# Reading a nanobody interface with an SH3b domain-containing protein

A tryptophan on a helix is the landmark of this site on an SH3b domain-containing protein from *Synechococcus elongatus*. The site's strands and loops add arginines, lysines, tyrosines and several hydrophobic residues.

Target sequence: MLSTLLLSTLLASVPEPPKTACAPLVNYPARVTTYYDRSRVFLRSSPDRKDWRNIKGSILNGRSGMVLQEQEVNQELWYLVEFTRGANDQYQGWIRSDYLAGQHCGVVATP

Starting nanobody: QVQLVESGGGLVQPGGSLRLSCAASGFTISDNIMTWVRQAPGKGPEWIAVILPDGRIFRTDSTKGRFTISRDNAKNTLYLQMTSLKPEDTALYYCAKDEYGEFDLRYRGPGTQVTVSS

Predicted starting complex, target first:
């Protein structure tokens, strides 16, 4: 019981994903960012986190993809992101803004 | 009140097998996204596998298909069948009720220790 309580305290709260200074931008790349390095985020067919039926798969923290669309649903900002597994193997899904960091800000911030 | 209790861990030699169990109470596992997570010493949590209410399964590539998630809805119990165990699989394994599929570990058990050592 004591070891269970100590472990529960270490894992009792799941922090929100890290906030980034670079919001994703349509037509620019973004990187999946999660709080834990070995975590994943679901790829969804629609921007609705309450609809588990829309889950298509998951994507590992640190993967980069191209932002295709932006949509706000129920005060949550979502992005449709396209990833490439190989030259002709592309796939896409909706990801909440909390799990994405834009990759354009370094290019834009260097005049 | 949601409760999850894992069992079936232990010390096992490399190449061995274990089946972990997660007994759930206070909710129905077949109505929820259920996941297995592990945490090795000094590392953050690692998502292993998830089963959706309709039975679809998604697994991490890092275990290379050696681990299989399943459930017994009549017993309200989640399972992780582990085979070909390696020392790098040594970790605390726990199950979680994953509310929106966003790695929400608020509803998880205390875990069961798996130690793979010769």
């Amino acid at each position: 019981m004591l070891s269970t309580l100590l472990l529960s305290t270490l894992l009792a709260s799941v922090p929100e994903p890290p906030k980034t200074a670079c919001a994703p931008l349509v037509n620019y790349p973004a990187r999946v960012t999660t709080y834990y390095d070995r975590s994943r985020v679901f790829l969804r067919s629609s921007p609705d986190r309450k609809d588990w039926r829309n889950i298509k798969g998951s994507i590992l923290n640190g993967r980069s993809g191209m932002v295709l669309q932006e949509q706000e649903v129920n005060q949550e900002l979502w992005y449709l992101v396209e990833f490439t597994r190989g030259a002709n193997d592309q796939y896409q899904g909706w990801i909440r803004s909390d799990y994405l960091a834009g990759q354009h800000c370094g290019v834009v911030a260097t005049p | 009140q949601v409760q999850l209790v894992e069992s079936g861990g232990g010390l096992v030699q490399p190449g061995g097998s274990l089946r972990l169990s997660c007994a759930a109470s206070g909710f129905t596992i077949s109505d929820n996204i259920m996941t297995w997570v592990r945490q090795a010493p000094g590392k953050g949590p690692e998502w292993i596998a998830v089963i959706l209410p309709d039975g679809r399964i998604f697994r991490t590539d890092s275990t290379k298909g050696r681990f299989t998630i399943s459930r017994d809805n009549a017993k309200n119990t989640l399972y992780l069948q582990m085979t070909s165990l390696k020392p790098e699989d040594t970790a605390l394994y726990y199950c979680a009720k994953d509310e929106y599929g966003e790695f929400d570990l608020r509803y998880r058990g205390p875990g069961t220790q798996v130690t793979v050592s010769s």

Numbering runs sequentially along each chain and follows no antibody scheme. Every structure and outcome here reflects a computed view of the interface, with nothing measured at the bench.

At the start, the binder's CDR2 loop lies against target Trp52 and Ile55, its framework meets target Arg38 and Phe42, and CDR3 reaches target Tyr36, Arg49 and Arg96. Each variant is compared with the parent sequence, the best design so far, and its mutations carry forward only if it comes out ahead.

## Arg56→Tyr

Arg56→Tyr, in CDR2, comes out behind in the prediction. The arginine donates a hydrogen bond to the backbone of target Ile55, while the tyrosine variant has no reliable pose. A rigid ring may be unable to reproduce arginine's flexible reach.

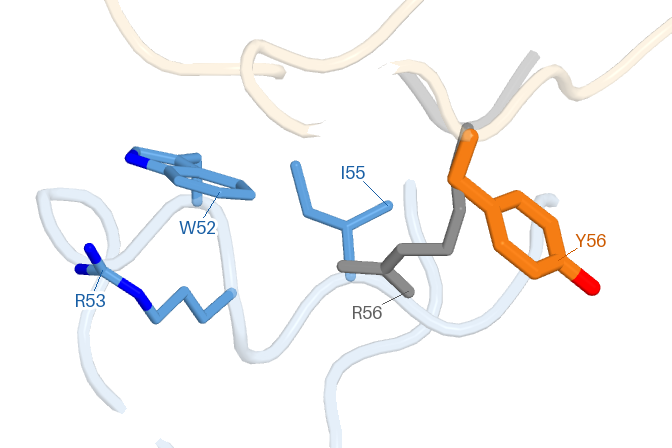
Arg56→Tyr with target Trp52, Arg53 and Ile55, showing the old side chain in gray, the new one in orange and target residues in blue. These views use one predicted model apiece and draw its polar contacts as dashes; some don't hold up in repeat predictions, and the text doesn't count them.

## Phe58→His

The prediction puts Phe58→His behind the parent sequence. This CDR2 phenylalanine rests against target Ile55, Lys56 and Gly57. Histidine only grazes them and the binder shifts, suggesting that this stretch prefers the larger, less polar ring.

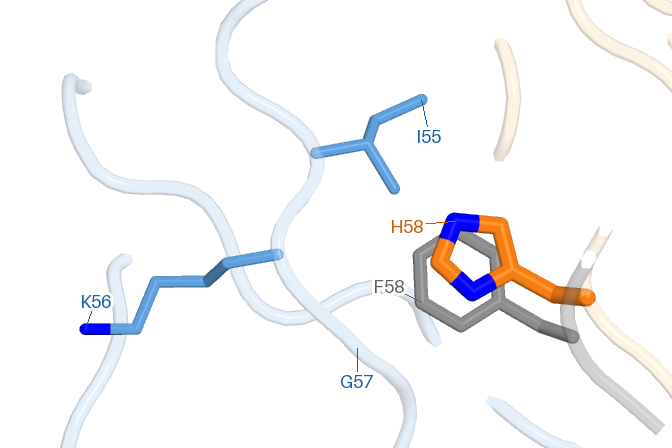
Phe58→His beside target Ile55, Lys56 and Gly57.

## Leu52→Tyr + Leu105→Asp

Together, Leu52→Tyr + Leu105→Asp come out far behind. In the parent sequence, CDR2's Leu52 sits against target Ile55, and CDR3's Leu105 brushes target Val14. The variant cannot be placed with confidence. Added bulk, added charge or both could be responsible.

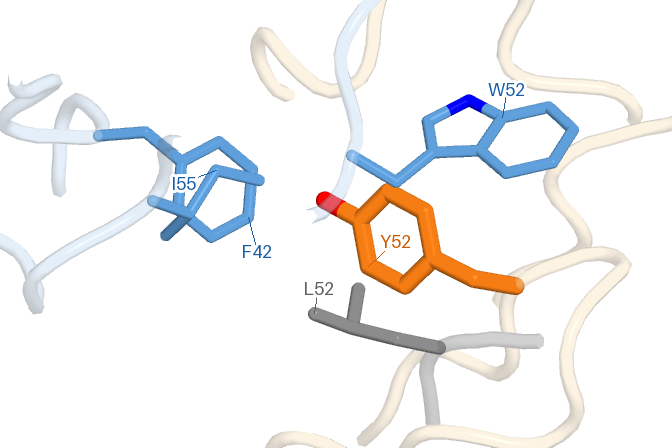
Leu52→Tyr with target Phe42, Trp52 and Ile55.

## Gly101→Trp

In CDR3, Gly101→Trp falls behind in the prediction. Glycine makes only marginal contact with target Phe42 and Arg44, whereas tryptophan packs against Phe42. That gain does not explain the outcome; perhaps the loop needs glycine's small size or backbone freedom.

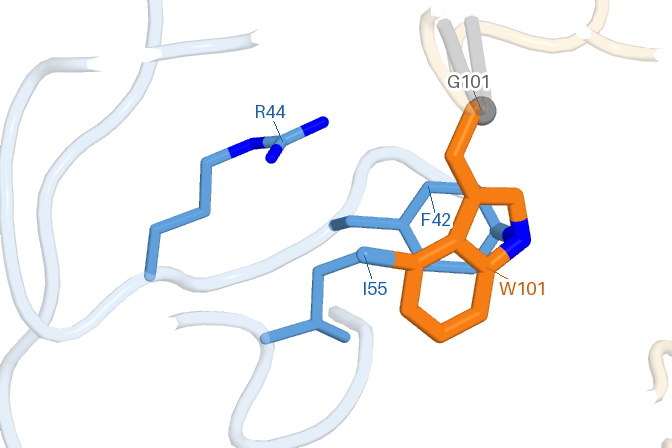
Gly101→Trp near target Phe42, Arg44 and Ile55.

## Gly101→Leu

Gly101→Leu also comes out behind. Glycine's light contact with target Phe42 and Arg44 gives way to an uncertain pose. Since both an aromatic and an aliphatic replacement lose ground, glycine itself probably suits this part of the loop.

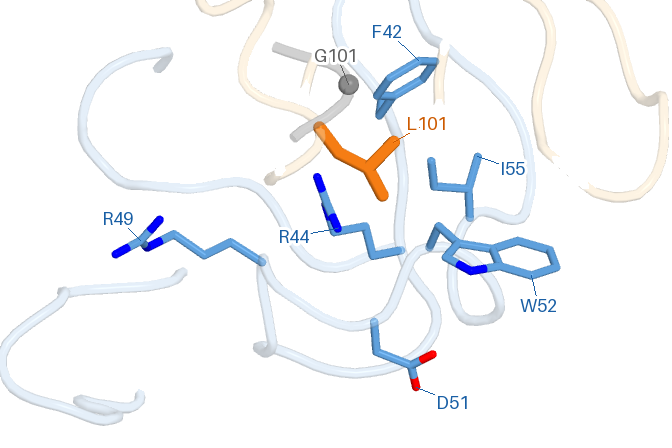
Gly101→Leu amid target residues including Phe42, Arg44 and Trp52.

## Asp54→Tyr

With Asp54→Tyr in CDR2, the variant lands behind the parent sequence. Tyrosine keeps aspartate's contact with target Trp52 and adds packing and a hydrogen bond to target Arg53. Elsewhere, binder Arg56 gains a hydrogen bond to the backbone of target Lys56, and binder Leu105 meets target Tyr36. These gains leave the outcome unexplained: more contacts need not mean a better prediction.

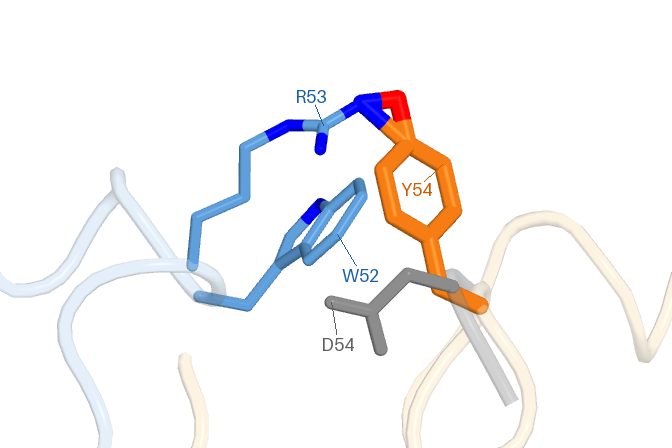
Asp54→Tyr beside target Trp52 and Arg53.

## Glu102→Tyr

Glu102→Tyr comes out behind in the prediction. The CDR3 glutamate forms a salt bridge with target Arg96 and lies against target Arg49 and Tyr99. No dependable pose emerges with tyrosine, plausibly because a neutral ring cannot balance those positive charges.

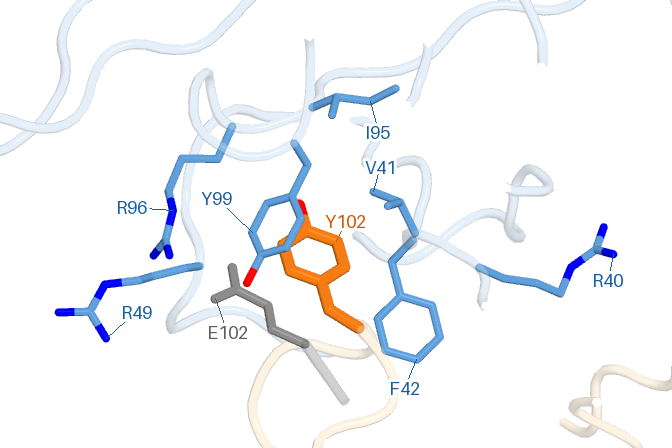
Glu102→Tyr among target residues including Arg49, Arg96 and Tyr99.

## Arg56→Lys + Asp104→Leu

The pair Arg56→Lys + Asp104→Leu comes out ahead and becomes the parent sequence. Lysine gives up arginine's hydrogen bond and merely skims target Ile55 and Lys56. In CDR3, where aspartate hardly reaches target Val14, leucine packs against target Tyr35, and its backbone hydrogen-bonds to target Tyr36. The binder shifts, and its Glu102 gains a salt bridge with target Arg49. This variant alone cannot tell us which mutation helps.

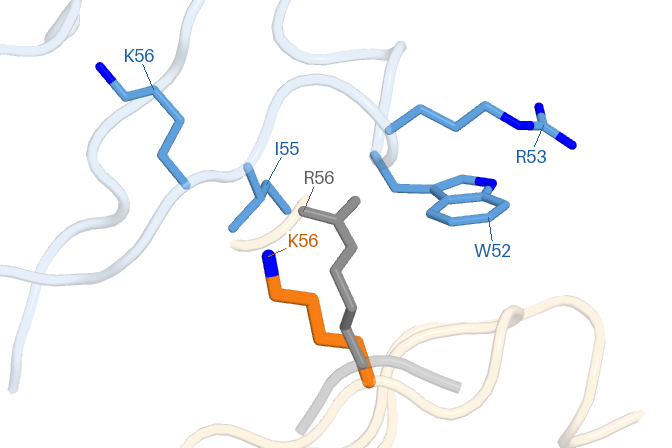
Arg56→Lys with target Trp52, Arg53, Ile55 and Lys56.

## Lys56→Arg

Lys56→Arg moves ahead in the prediction and is kept. The hydrogen bond to the backbone of target Ile55 returns, probably thanks to arginine's longer reach and guanidinium group. The parent sequence now differs from the start only by Asp104→Leu, which isolates that mutation as helpful, likely because leucine suits the aromatic surface of target Tyr35.

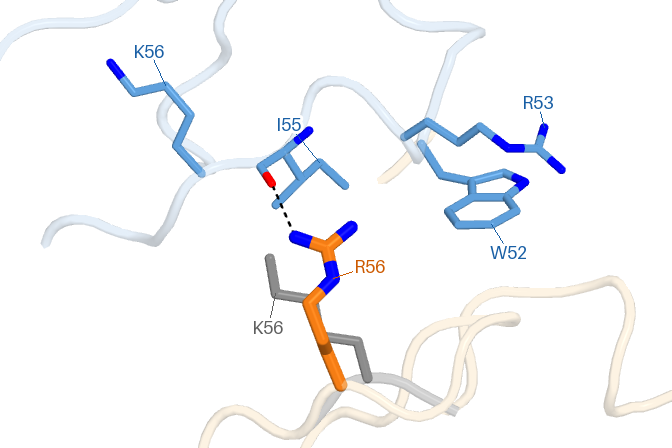
Lys56→Arg with target Trp52, Arg53, Ile55 and Lys56.

## Glu102→Val

Glu102→Val drops far behind the parent sequence. Glutamate pairs with target Arg96 and hydrogen-bonds through its backbone to target Tyr99; valine just brushes target Arg40 and Phe42. The pose changes, separating binder Trp47 from target Ser39 and binder Tyr100 from target Lys50. The charge pairing may help hold the wider interface in place.

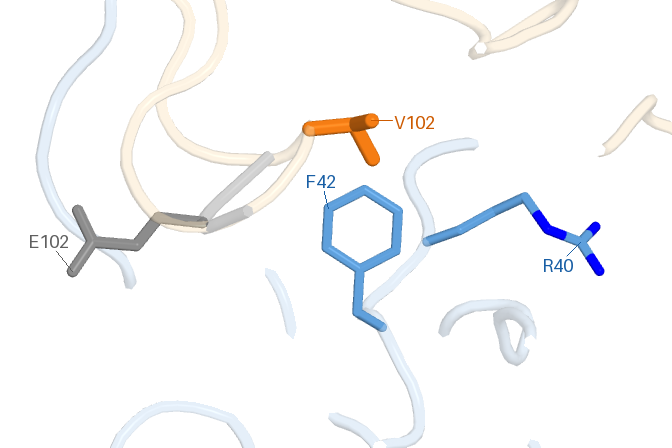
Glu102→Val near target Arg40 and Phe42, with the old binder laid onto the new pose.

## Leu105→Ile

The prediction places Leu105→Ile behind. In the current parent sequence, this CDR3 leucine rests on target Tyr36. Isoleucine holds no consistent contact, and the binder moves. The two are isomers, so shape is the likely cause: isoleucine branches closer to the backbone.

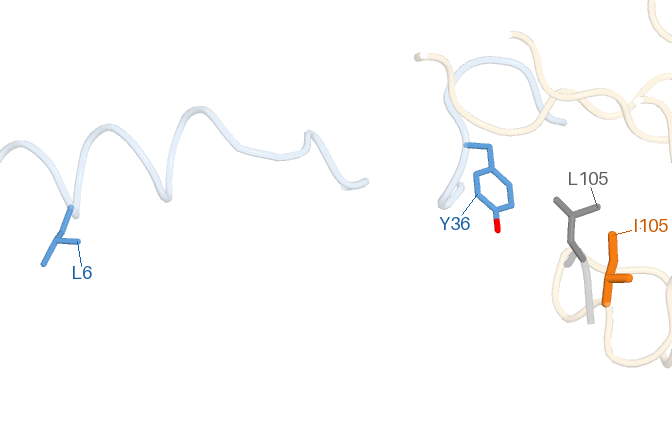
Leu105→Ile with target Leu6 and Tyr36.

## Arg56→Ile

Arg56→Ile comes out far behind in the prediction. Isoleucine's side chain cannot hydrogen-bond to the backbone of target Ile55 and finds no lasting contact, while binder Trp47 loses its packing with target Ser39. Arginine's advantage over tyrosine, lysine and isoleucine points to a need for a long, well-placed donor.

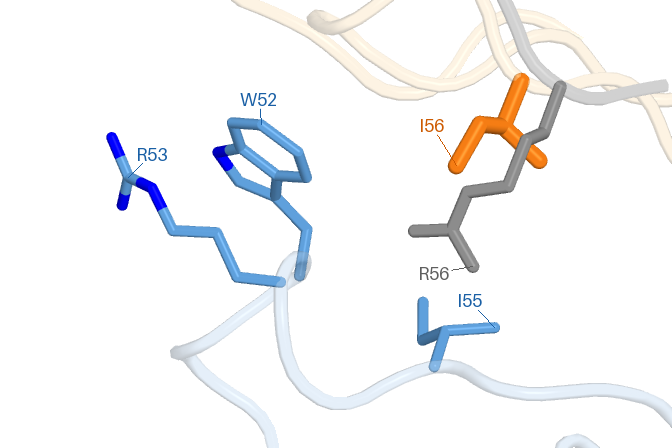
Arg56→Ile beside target Trp52, Arg53 and Ile55.

## Phe103→Asp

Phe103→Asp, in CDR3, comes out ahead and joins the parent sequence. Phenylalanine lies against target Arg40, Val41 and Phe42. Aspartate instead hydrogen-bonds to target Tyr36 and Ser39 while packing against Tyr36 and Arg40.

Target Arg40 also gains a salt bridge with binder Asp98 and a hydrogen bond with the backbone of binder Gly101, and framework Trp47 trades target Ser39 for Leu60. A small, acidic side chain seems to suit this polar, positive patch and may let the loop settle around Arg40.

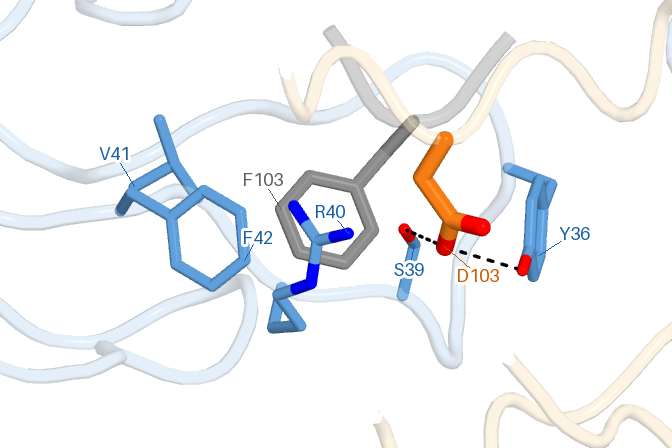
Phe103→Asp with target Tyr36, Ser39, Arg40, Val41 and Phe42.

## Tyr100→Gln + Glu102→Tyr

Combining Tyr100→Gln + Glu102→Tyr in CDR3 leaves the variant far behind. Glutamine keeps the backbone hydrogen bond to target Arg44 and the packing with Arg49, loses Lys50, and adds a hydrogen bond to Arg96. The new Tyr102 lies against target Val41, Arg96 and Tyr99, but the salt bridges with Arg49 and Arg96 and the hydrogen bond to Tyr99 disappear.

As the binder shifts, its Ile33 meets target Phe42, its Gly44 and Trp47 lose backbone hydrogen bonds to target Arg38, and Trp47 leaves target Leu60. Losing the negative charge fits the earlier results at position 102, though either mutation could contribute.

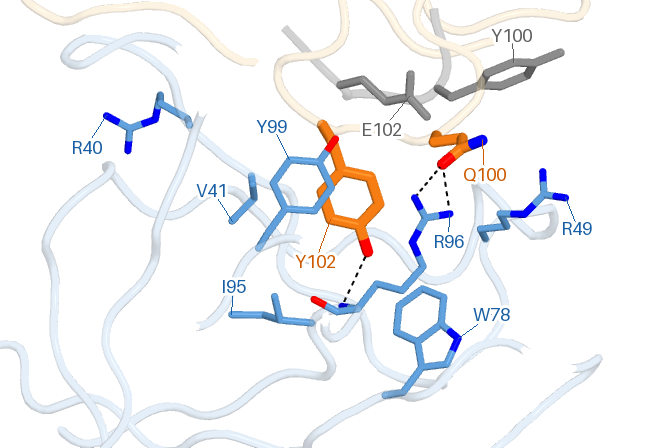
Tyr100→Gln + Glu102→Tyr among target residues including Val41, Arg49, Arg96 and Tyr99.

## Tyr107→Ile

Tyr107→Ile comes out about level in the prediction and is not kept. Neither side chain at this CDR3 position engages the target consistently. Binder Glu102 gains packing with target Tyr99, to no evident advantage.

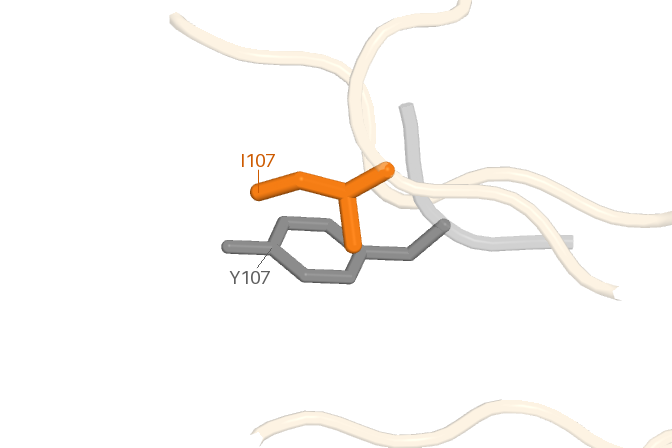
Tyr107→Ile, with no target residue close enough to draw.

## Arg106→Tyr

The prediction has Arg106→Tyr roughly even with the parent sequence, so arginine stays. Neither residue makes a persistent target contact, which probably explains why this CDR3 position tolerates such different chemistry.

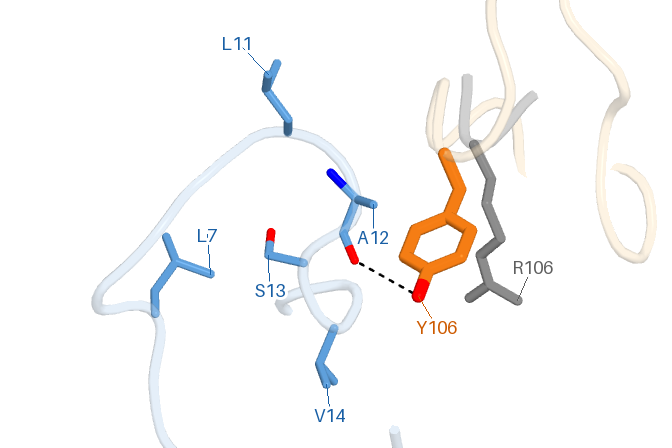
Arg106→Tyr with target residues including Leu7, Leu11 and Val14.

## The final design: Phe103→Asp + Asp104→Leu

The best design carries Phe103→Asp + Asp104→Leu. It comes out far ahead of the start in the prediction, with a confidently modelled interface.

Final sequence: QVQLVESGGGLVQPGGSLRLSCAASGFTISDNIMTWVRQAPGKGPEWIAVILPDGRIFRTDSTKGRFTISRDNAKNTLYLQMTSLKPEDTALYYCAKDEYGEDLLRYRGPGTQVTVSS

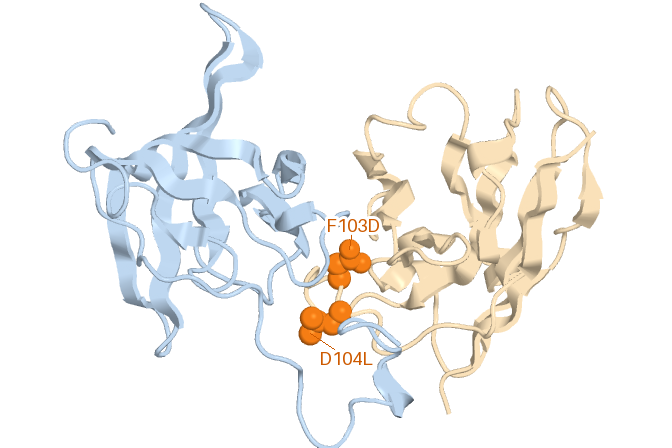
The whole final complex, with the target in pale blue, the binder in pale orange and the side chains from Phe103→Asp + Asp104→Leu as orange spheres.

## What this target wants from a binder

The predictions favor a CDR3 with carefully placed acids: Glu102 against target Arg49 and Arg96, and Asp103 beside target Tyr36, Ser39 and Arg40. Immediately next door they favor leucines, at 104 and 105, against target Tyr35 and Tyr36. Aspartate is thus preferred at one position and better replaced at the next.

In CDR2, they favor Arg56 as a donor to the backbone of target Ile55, and Phe58 as a nonpolar ring along target Ile55 to Ser58. Binder Ile33, Pro53 and Asp54 meet target Trp52, and framework Gly44, Glu46 and Trp47 hold target Arg38, although of these only Asp54 is tested by mutation.

The predictions argue against removing the charge at binder position 102, replacing Arg56 or Phe58 with the residues tried, putting bulky side chains at 54 or 101, and changing the branching at 105. Positions 106 and 107 appear more forgiving.